Designing a minibinder against a Bacteroidales DNA methyltransferase

The target is an adenine-specific, site-specific DNA methyltransferase from Bacteroidales, or possibly one domain of it.

Target sequence: MNPQNAIKVLQDQIEKLGAKDFDLNAWKNFTILLLERIFGHKTQKVEAIQKIKYDQGSWVLRDETGYTNSMEACKKLGREILEEAIVELEAFGAPEETGNTIPFEIILDALQDELTGSQFREIKKALEEERQIKDLQKILVTKLKGFGSESVYAIVANILSNEEVIKNLHS

Starting binder, 69 residues: SSPEERLARRGEMIRLKVRILRRLAAGRGLSEAEFRRFANNVVENYIKFVGATPRERRHVRRAAEEEMN

Computed backbone of the complex, before any changes:
Amino acid sequence: MNPQNAIKVLQDQIEKLGAKDFDLNAWKNFTILLLERIFGHKTQKVEAIQKIKYDQGSWVLRDETGYTNSMEACKKLGREILEEAIVELEAFGAPEETGNTIPFEIILDALQDELTGSQFREIKKALEEERQIKDLQKILVTKLKGFGSESVYAIVANILSNEEVIKNLHS
Amino acid sequence: SSPEERLARRGEMIRLKVRILRRLAAGRGLSEAEFRRFANNVVENYIKFVGATPRERRHVRRAAEEEMN
Repeated sequence: MNPQNAIKVLQDQIEKLGAKDFDLNAWKNFTILLLERIFGHKTQKVEAIQKIKYDQGSWVLRDETGYTNSMEACKKLGREILEEAIVELEAFGAPEETGNTIPFEIILDALQDELTGSQFREIKKALEEERQIKDLQKILVTKLKGFGSESVYAIVANILSNEEVIKNLHS
Repeated sequence: SSPEERLARRGEMIRLKVRILRRLAAGRGLSEAEFRRFANNVVENYIKFVGATPRERRHVRRAAEEEMN
């Protein structure tokens, strides 16, 4: 997701904190999905939102994290978490999906560059069919062997020499 | 809201953003020069995003500079 779109959707979530029919749990669930899409799973931001709870009569005393059981305190925490996420996006941009993953497009482009059109369609068809991963691996090995070792070396070299792959290795 | 109220809110918002960024910069081990570069980018993007008037731009920039110091 590009940084400008990420910032906008988080700002919209902040504005929802002031809605008449505000539902904390619905807001939390959707905010978690947004933060996971922007920053990835199991980030500190996602954990912080998960920990927001509205609970009167809890034995838990307010601790150093600032958790409280009032709705206004829950909204304040949610706002603060999202304002921090927005500043991070403004300053540093959005991370790629999980940070150090290789985009599927790099793999797809390497296949297209080094295979014939018919060979590429064979691989794509095999990937699109639903089957167990073990069976898929065997099918792909057989097809790639049939294409010839030069194509396989070229595909692997194309992927590994991609600028984005090299940058991720040096991060 | 009045122009004065909007001016005050925008000044307070940029001060908050600069404080947040200093904490983030410290956690990332950024130098003071790197922090100021990012902070200035955040300030100018904020000005653009809110459609700040000339008076608001001056106020926001001053508030941010005070907070960076």

The target site is helical. It combines a hydrophobic patch (I86, V87, A91, F92), charged residues (R79, E83, E84, E88, E90) and an N-terminal stretch (Q4, I7, K8, Q11). All structures and effects on binding here come from computation, not experiment.

Each mutant is made from, and compared with, the working design, meaning the best so far. Edits always refer to the binder.

1. Q: What do F38P and A63V do together? A: They bring a large predicted loss. F38, on binder helix 2, rests against target A91 and F92, while position 63 on helix 3 has no steady contact. The mutant cannot be placed reliably. Proline plausibly disrupts helix 2, but the edits are not separated.

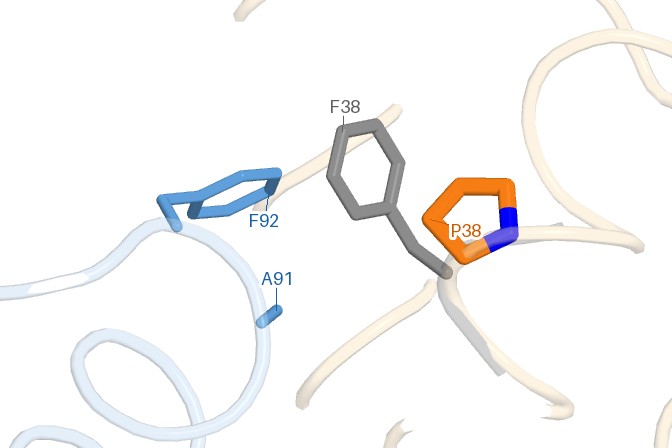
F38P overlaid on the earlier pose, with the old side chain gray, the new one orange, and target A91 and F92 blue. In every panel, a dashed line is a polar contact in that particular model; the text counts only contacts that most of the models share.

2. Q: How does L21W fare? A: It ranks far worse. L21, on helix 1, sits against target V87 and F92, and with tryptophan no convincing binding pose emerges. The double ring is probably too large for this spot.

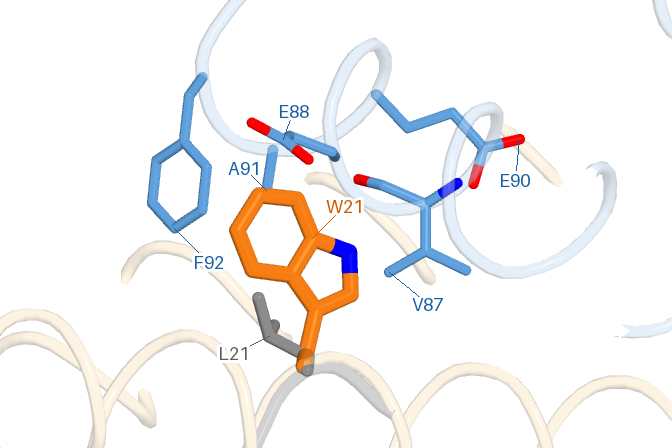
L21W overlaid on the earlier pose, near target V87, A91 and F92.

3. Q: What follows from R28K? A: The modelled interface deteriorates. R28, on helix 1, forms a salt bridge with target E88 and leans on F92. Lysine keeps only the F92 contact, suggesting that the bridge needs arginine's reach or broad charged tip.

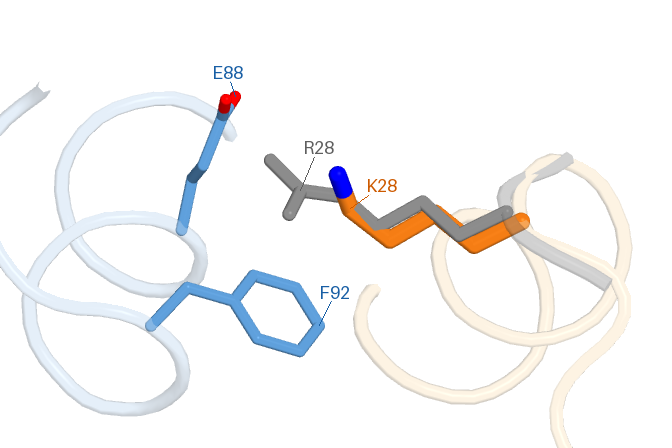
R28K beside target E88 and F92.

4. Q: What about L21F? A: This is a predicted gain, and F21 enters the working design. The ring keeps target V87 and F92 and adds A91. Elsewhere, binder K17 gains packing against E90, and binder N41 meets A91 and hydrogen-bonds to its backbone, although binder L24 loses F92. Phenylalanine seems to fill the patch better than leucine, without tryptophan's bulk.

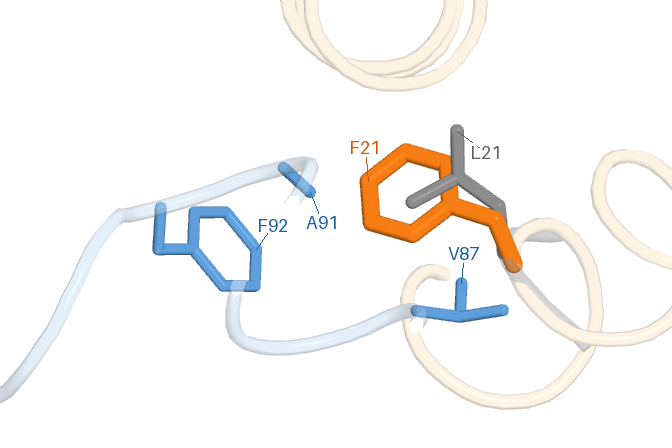
L21F beside target V87, A91 and F92.

5. Q: How do F38Y and N45R perform? A: The pair is predicted to be very damaging. Beforehand, F38 contacts target A91 and F92, and N45, also on helix 2, lies against E90 and hydrogen-bonds to its backbone. Afterwards there is no dependable pose. Arginine may be too long for that close contact, though either edit could contribute.

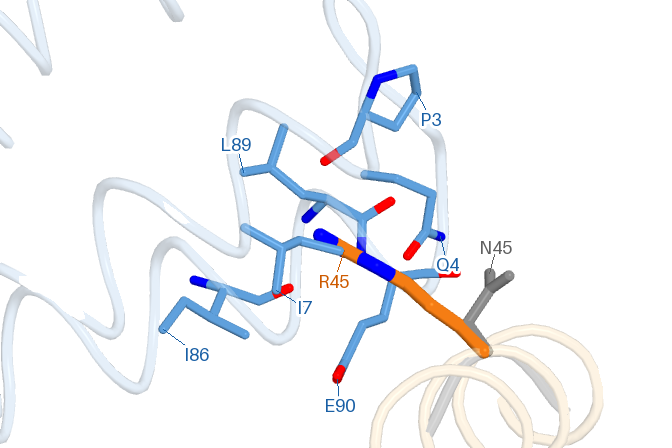
N45R overlaid on the earlier pose, near target Q4, I7 and E90.

6. Q: And F38Y with K48E? A: The mutant ranks better, and both edits carry forward. Y38 retains target A91 and F92. On helix 2, E48 grazes target Q4 where lysine had no steady partner, and binder N45 gains a hydrogen bond to Q4. Neither edit earns sole credit, but tyrosine evidently can fit, casting suspicion on N45R in mutant 5.

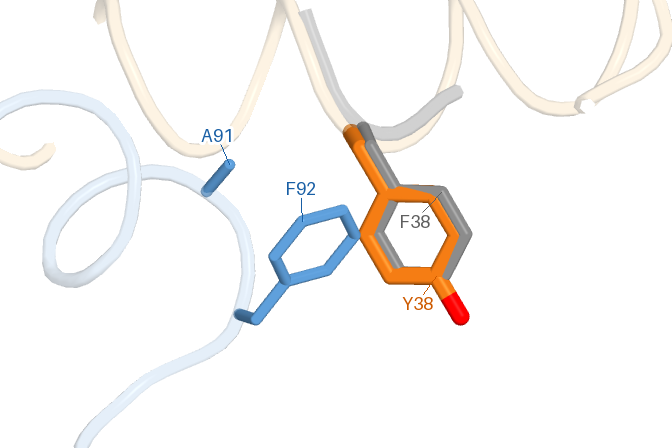
F38Y beside target A91 and F92.

7. Q: What happens with L24M and V42L? A: The mutant is expected to be a much weaker binder. On helix 1, M24 keeps target E84 and E88 but loses V87. On helix 2, L42 keeps E90 and A91 and adds a backbone-to-backbone hydrogen bond with E90, while binder E48 settles against Q4. These contacts do not explain so large a loss.

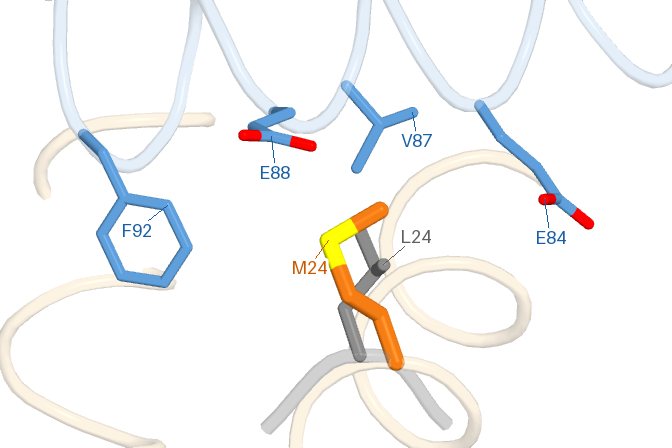
L24M among target E84, V87, E88 and F92.

8. Q: What is the effect of K17T with V42T? A: The modelled interface deteriorates sharply, leaving no trustworthy pose. K17, on helix 1, lies along target V87 and E90 and forms a salt bridge with the latter, while V42 contacts E90 and A91. Threonine removes charge and reach at one position and adds polarity at the other; either could matter.

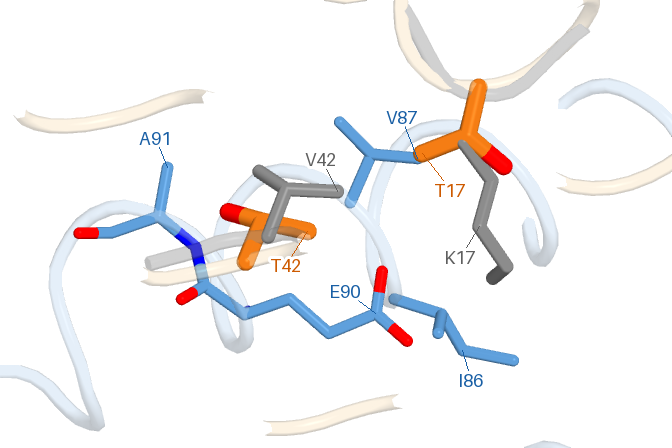
K17T and V42T overlaid on the earlier pose, near target I86, V87, E90 and A91.

9. Q: Where does V42L with F49R rank? A: It ranks far worse. F49, on helix 2, covers target I7, K8 and Q11, which arginine trades for a salt bridge with E90. L42 keeps E90 but loses A91. Binder N41 also leaves A91, and N45 loses its bond to Q4. The new charge pair apparently cannot offset these losses.

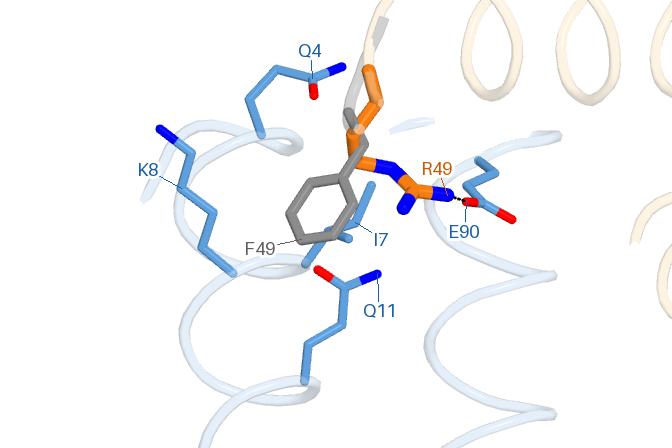
F49R with target I7, K8, Q11 and E90.

10. Q: What does Y38L do alone? A: It causes a large predicted loss. Tyrosine lies against target A91 and F92, whereas the leucine mutant finds no reliable placement. An aromatic ring probably supports this contact better than a smaller, branched side chain.

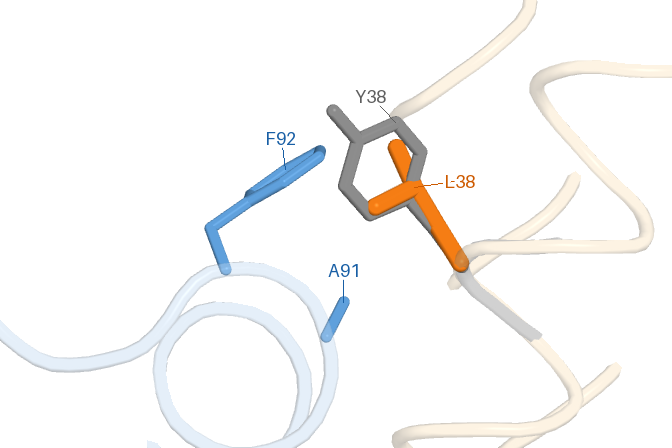
Y38L overlaid on the earlier pose, near target A91 and F92.

11. Q: How do M13K and L24M fare? A: The modelled interface improves, and both join the working design. M13, on helix 1, has no steady contact, but K13 forms a salt bridge with target E83, despite the like charge of target R79 nearby. M24 keeps E88 while losing E84 and V87. The new bridge may outweigh the lost packing, though neither edit is tested alone.

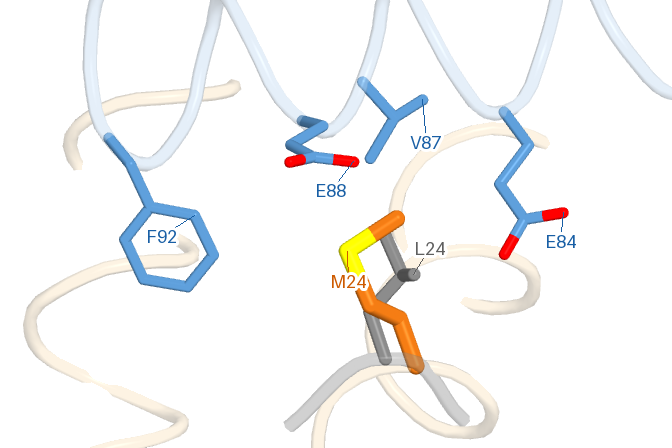
L24M with target E84, V87, E88 and F92.

12. Q: What comes of L30R and F49L? A: They are predicted to be highly damaging. In a binder loop, R30 makes fuller contact with target F92 than leucine does, but binder R28 loses F92. L49 only skims Q4, I7 and Q11, replacing the ring's packing on I7, K8 and Q11, and binder N45 loses its Q4 bond. As in mutant 9, removing the ring is a plausible cause.

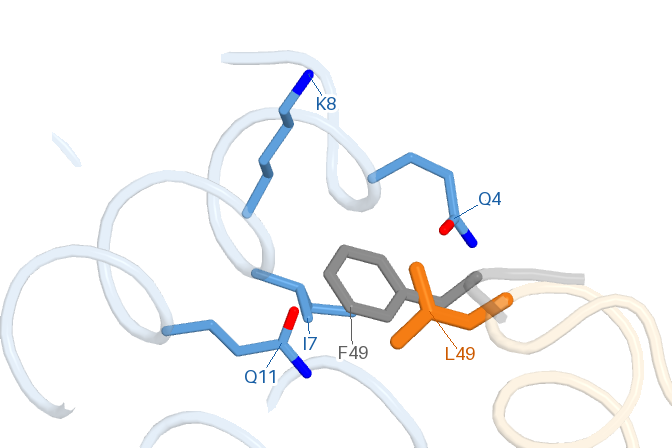
F49L beside target Q4, I7, K8 and Q11.

13. Q: What about R28A with E48L? A: A much weaker binder is expected. Alanine gives up both the salt bridge to target E88 and the F92 contact. E48 rests on target Q4, which leucine merely brushes, while binder M24 regains V87. Given mutant 3, losing arginine probably accounts for at least part of the drop.

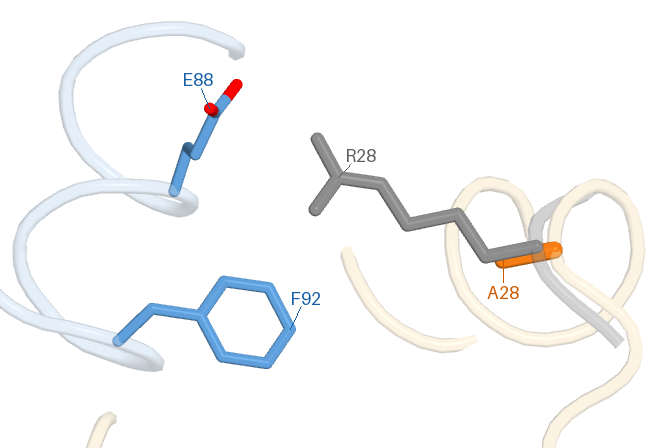
R28A beside target E88 and F92.

14. Q: How does N41F compare? A: It ranks far worse. This helix 2 position still contacts target A91 but no longer hydrogen-bonds to its backbone, and binder M24 picks up V87. One inference is that a bulky ring fits poorly so near the target's backbone.

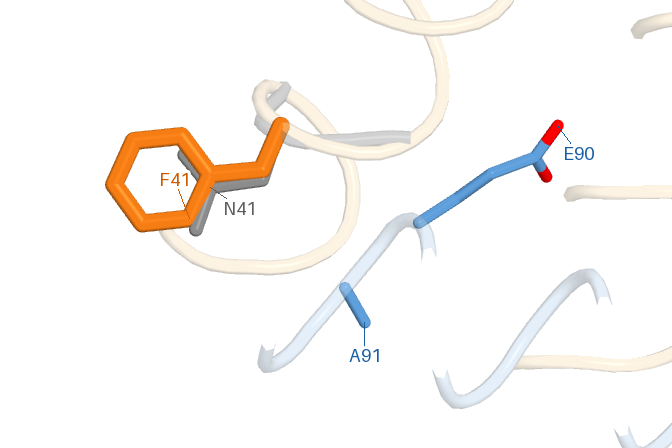
N41F beside target E90 and A91.

15. Q: What do M24F and Y38L produce? A: The result is a predicted loss. F24 keeps target E88 and adds F92, while binder R28 loses both, perhaps displaced by the ring. L38 holds tyrosine's contacts with A91 and F92 here, so leucine does not always prevent a pose.

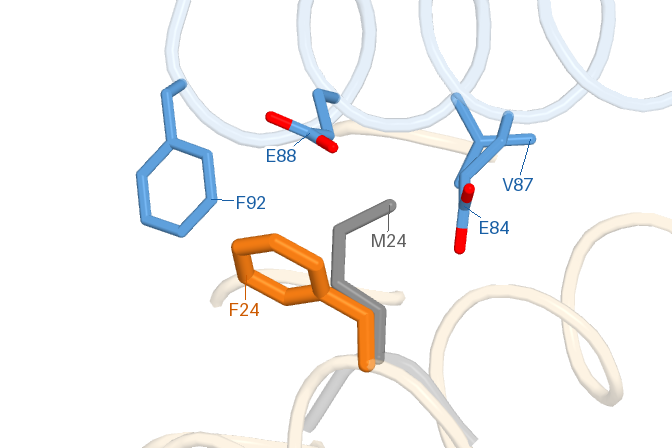
M24F among target E84, V87, E88 and F92.

16. Q: What happens with I20R and N41S? A: The modelled interface deteriorates greatly. I20, on helix 1, nestles against target E84 and V87, whereas arginine scarcely reaches E84. S41 loses the packing and hydrogen bond at A91. Lost hydrophobic contact at position 20 may matter, but the two effects are not separated.

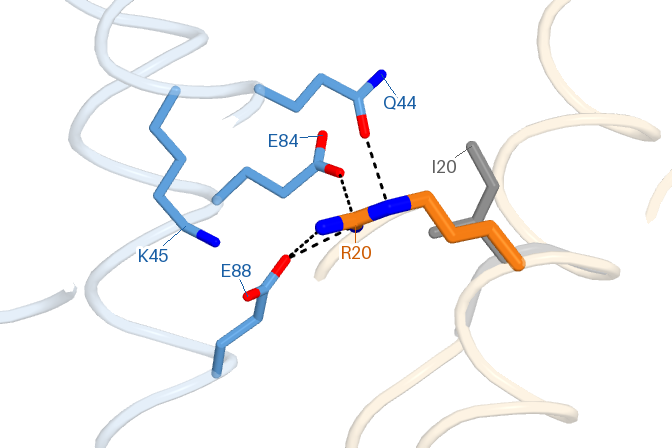
I20R, with the old binder overlaid on the new pose, near target Q44, K45, E84 and E88.

17. Q: What follows from N41A? A: It is predicted to be tolerated, ranking about the same, and is not adopted. Alanine loses the hydrogen bond to target A91 and only brushes E90 and A91. That bond therefore looks dispensable, which points toward bulk in mutant 14 and, less directly, toward I20R in mutant 16.

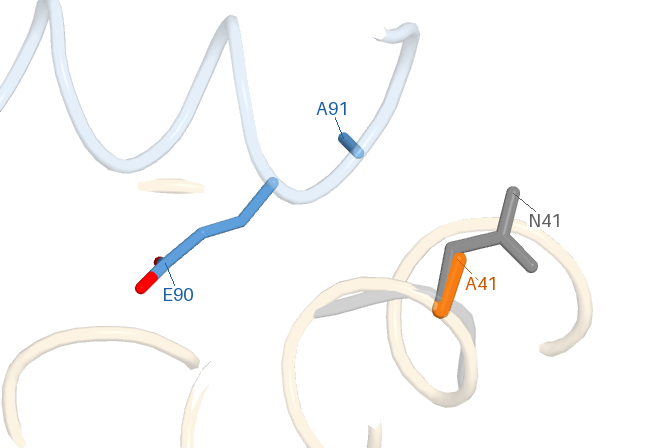
N41A beside target E90 and A91.

18. Q: How does E48K fare? A: The ranking is essentially unchanged, and the working design keeps E48. Glutamate contacts target Q4, while lysine has no steady partner, so neither that contact nor the charge seems important. This hints that F38Y drives the gain in mutant 6, although the background now differs.

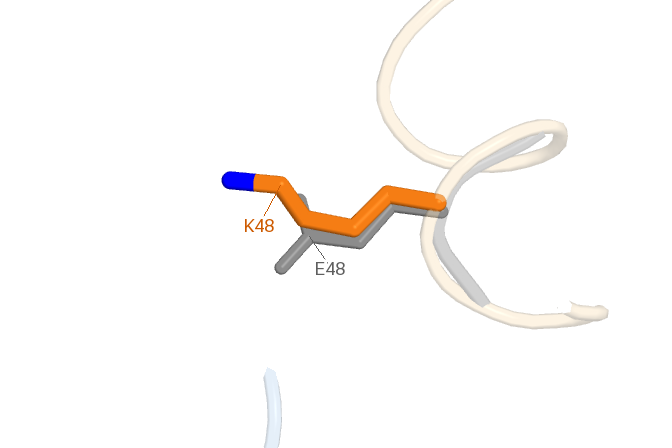
E48K, with the old binder overlaid on the new pose and no target residue close enough to draw.

The best design overall is mutant 11, carrying M13K, L21F, L24M, F38Y and K48E. It ranks far better than the start, and its interface is confidently predicted.

Final sequence: SSPEERLARRGEKIRLKVRIFRRMAAGRGLSEAEFRRYANNVVENYIEFVGATPRERRHVRRAAEEEMN

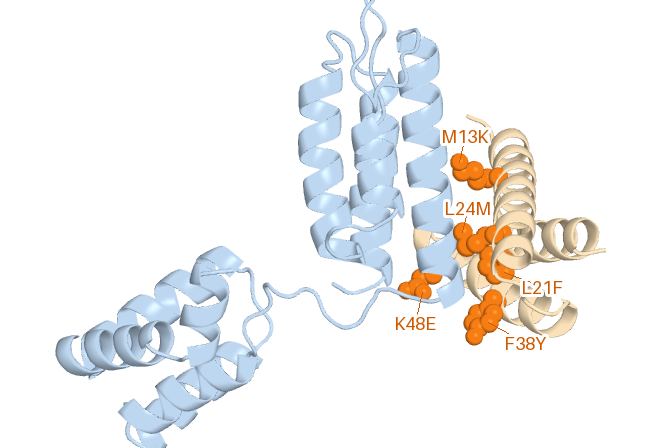
The final complex, with the target pale blue, the binder pale orange, and side chains that differ from the start as orange spheres.

The predictions favor a binder that covers target V87, A91 and F92 with moderately sized rings: phenylalanine at 21 and tyrosine, or perhaps phenylalanine, at 38, supported by I20 and V42. Around this core they favor positive side chains facing glutamates, with binder K13, K17 and R28 paired to target E83, E90 and E88 respectively. Binder N45 links target Q4 to the E90 backbone, and F49 covers I7, K8 and Q11. The evidence for positions 13, 17, 20, 42, 45 and 49 comes only from paired edits.

The models accept leucine or methionine at binder position 24, asparagine or alanine at 41, and either charge at 48. They disfavor tryptophan at 21, lysine at 28, leucine at 38 and phenylalanine at 41. With less certainty about the cause, they also argue against proline at 38, arginine at 20 or 45, leucine at 42, and removing the ring at 49.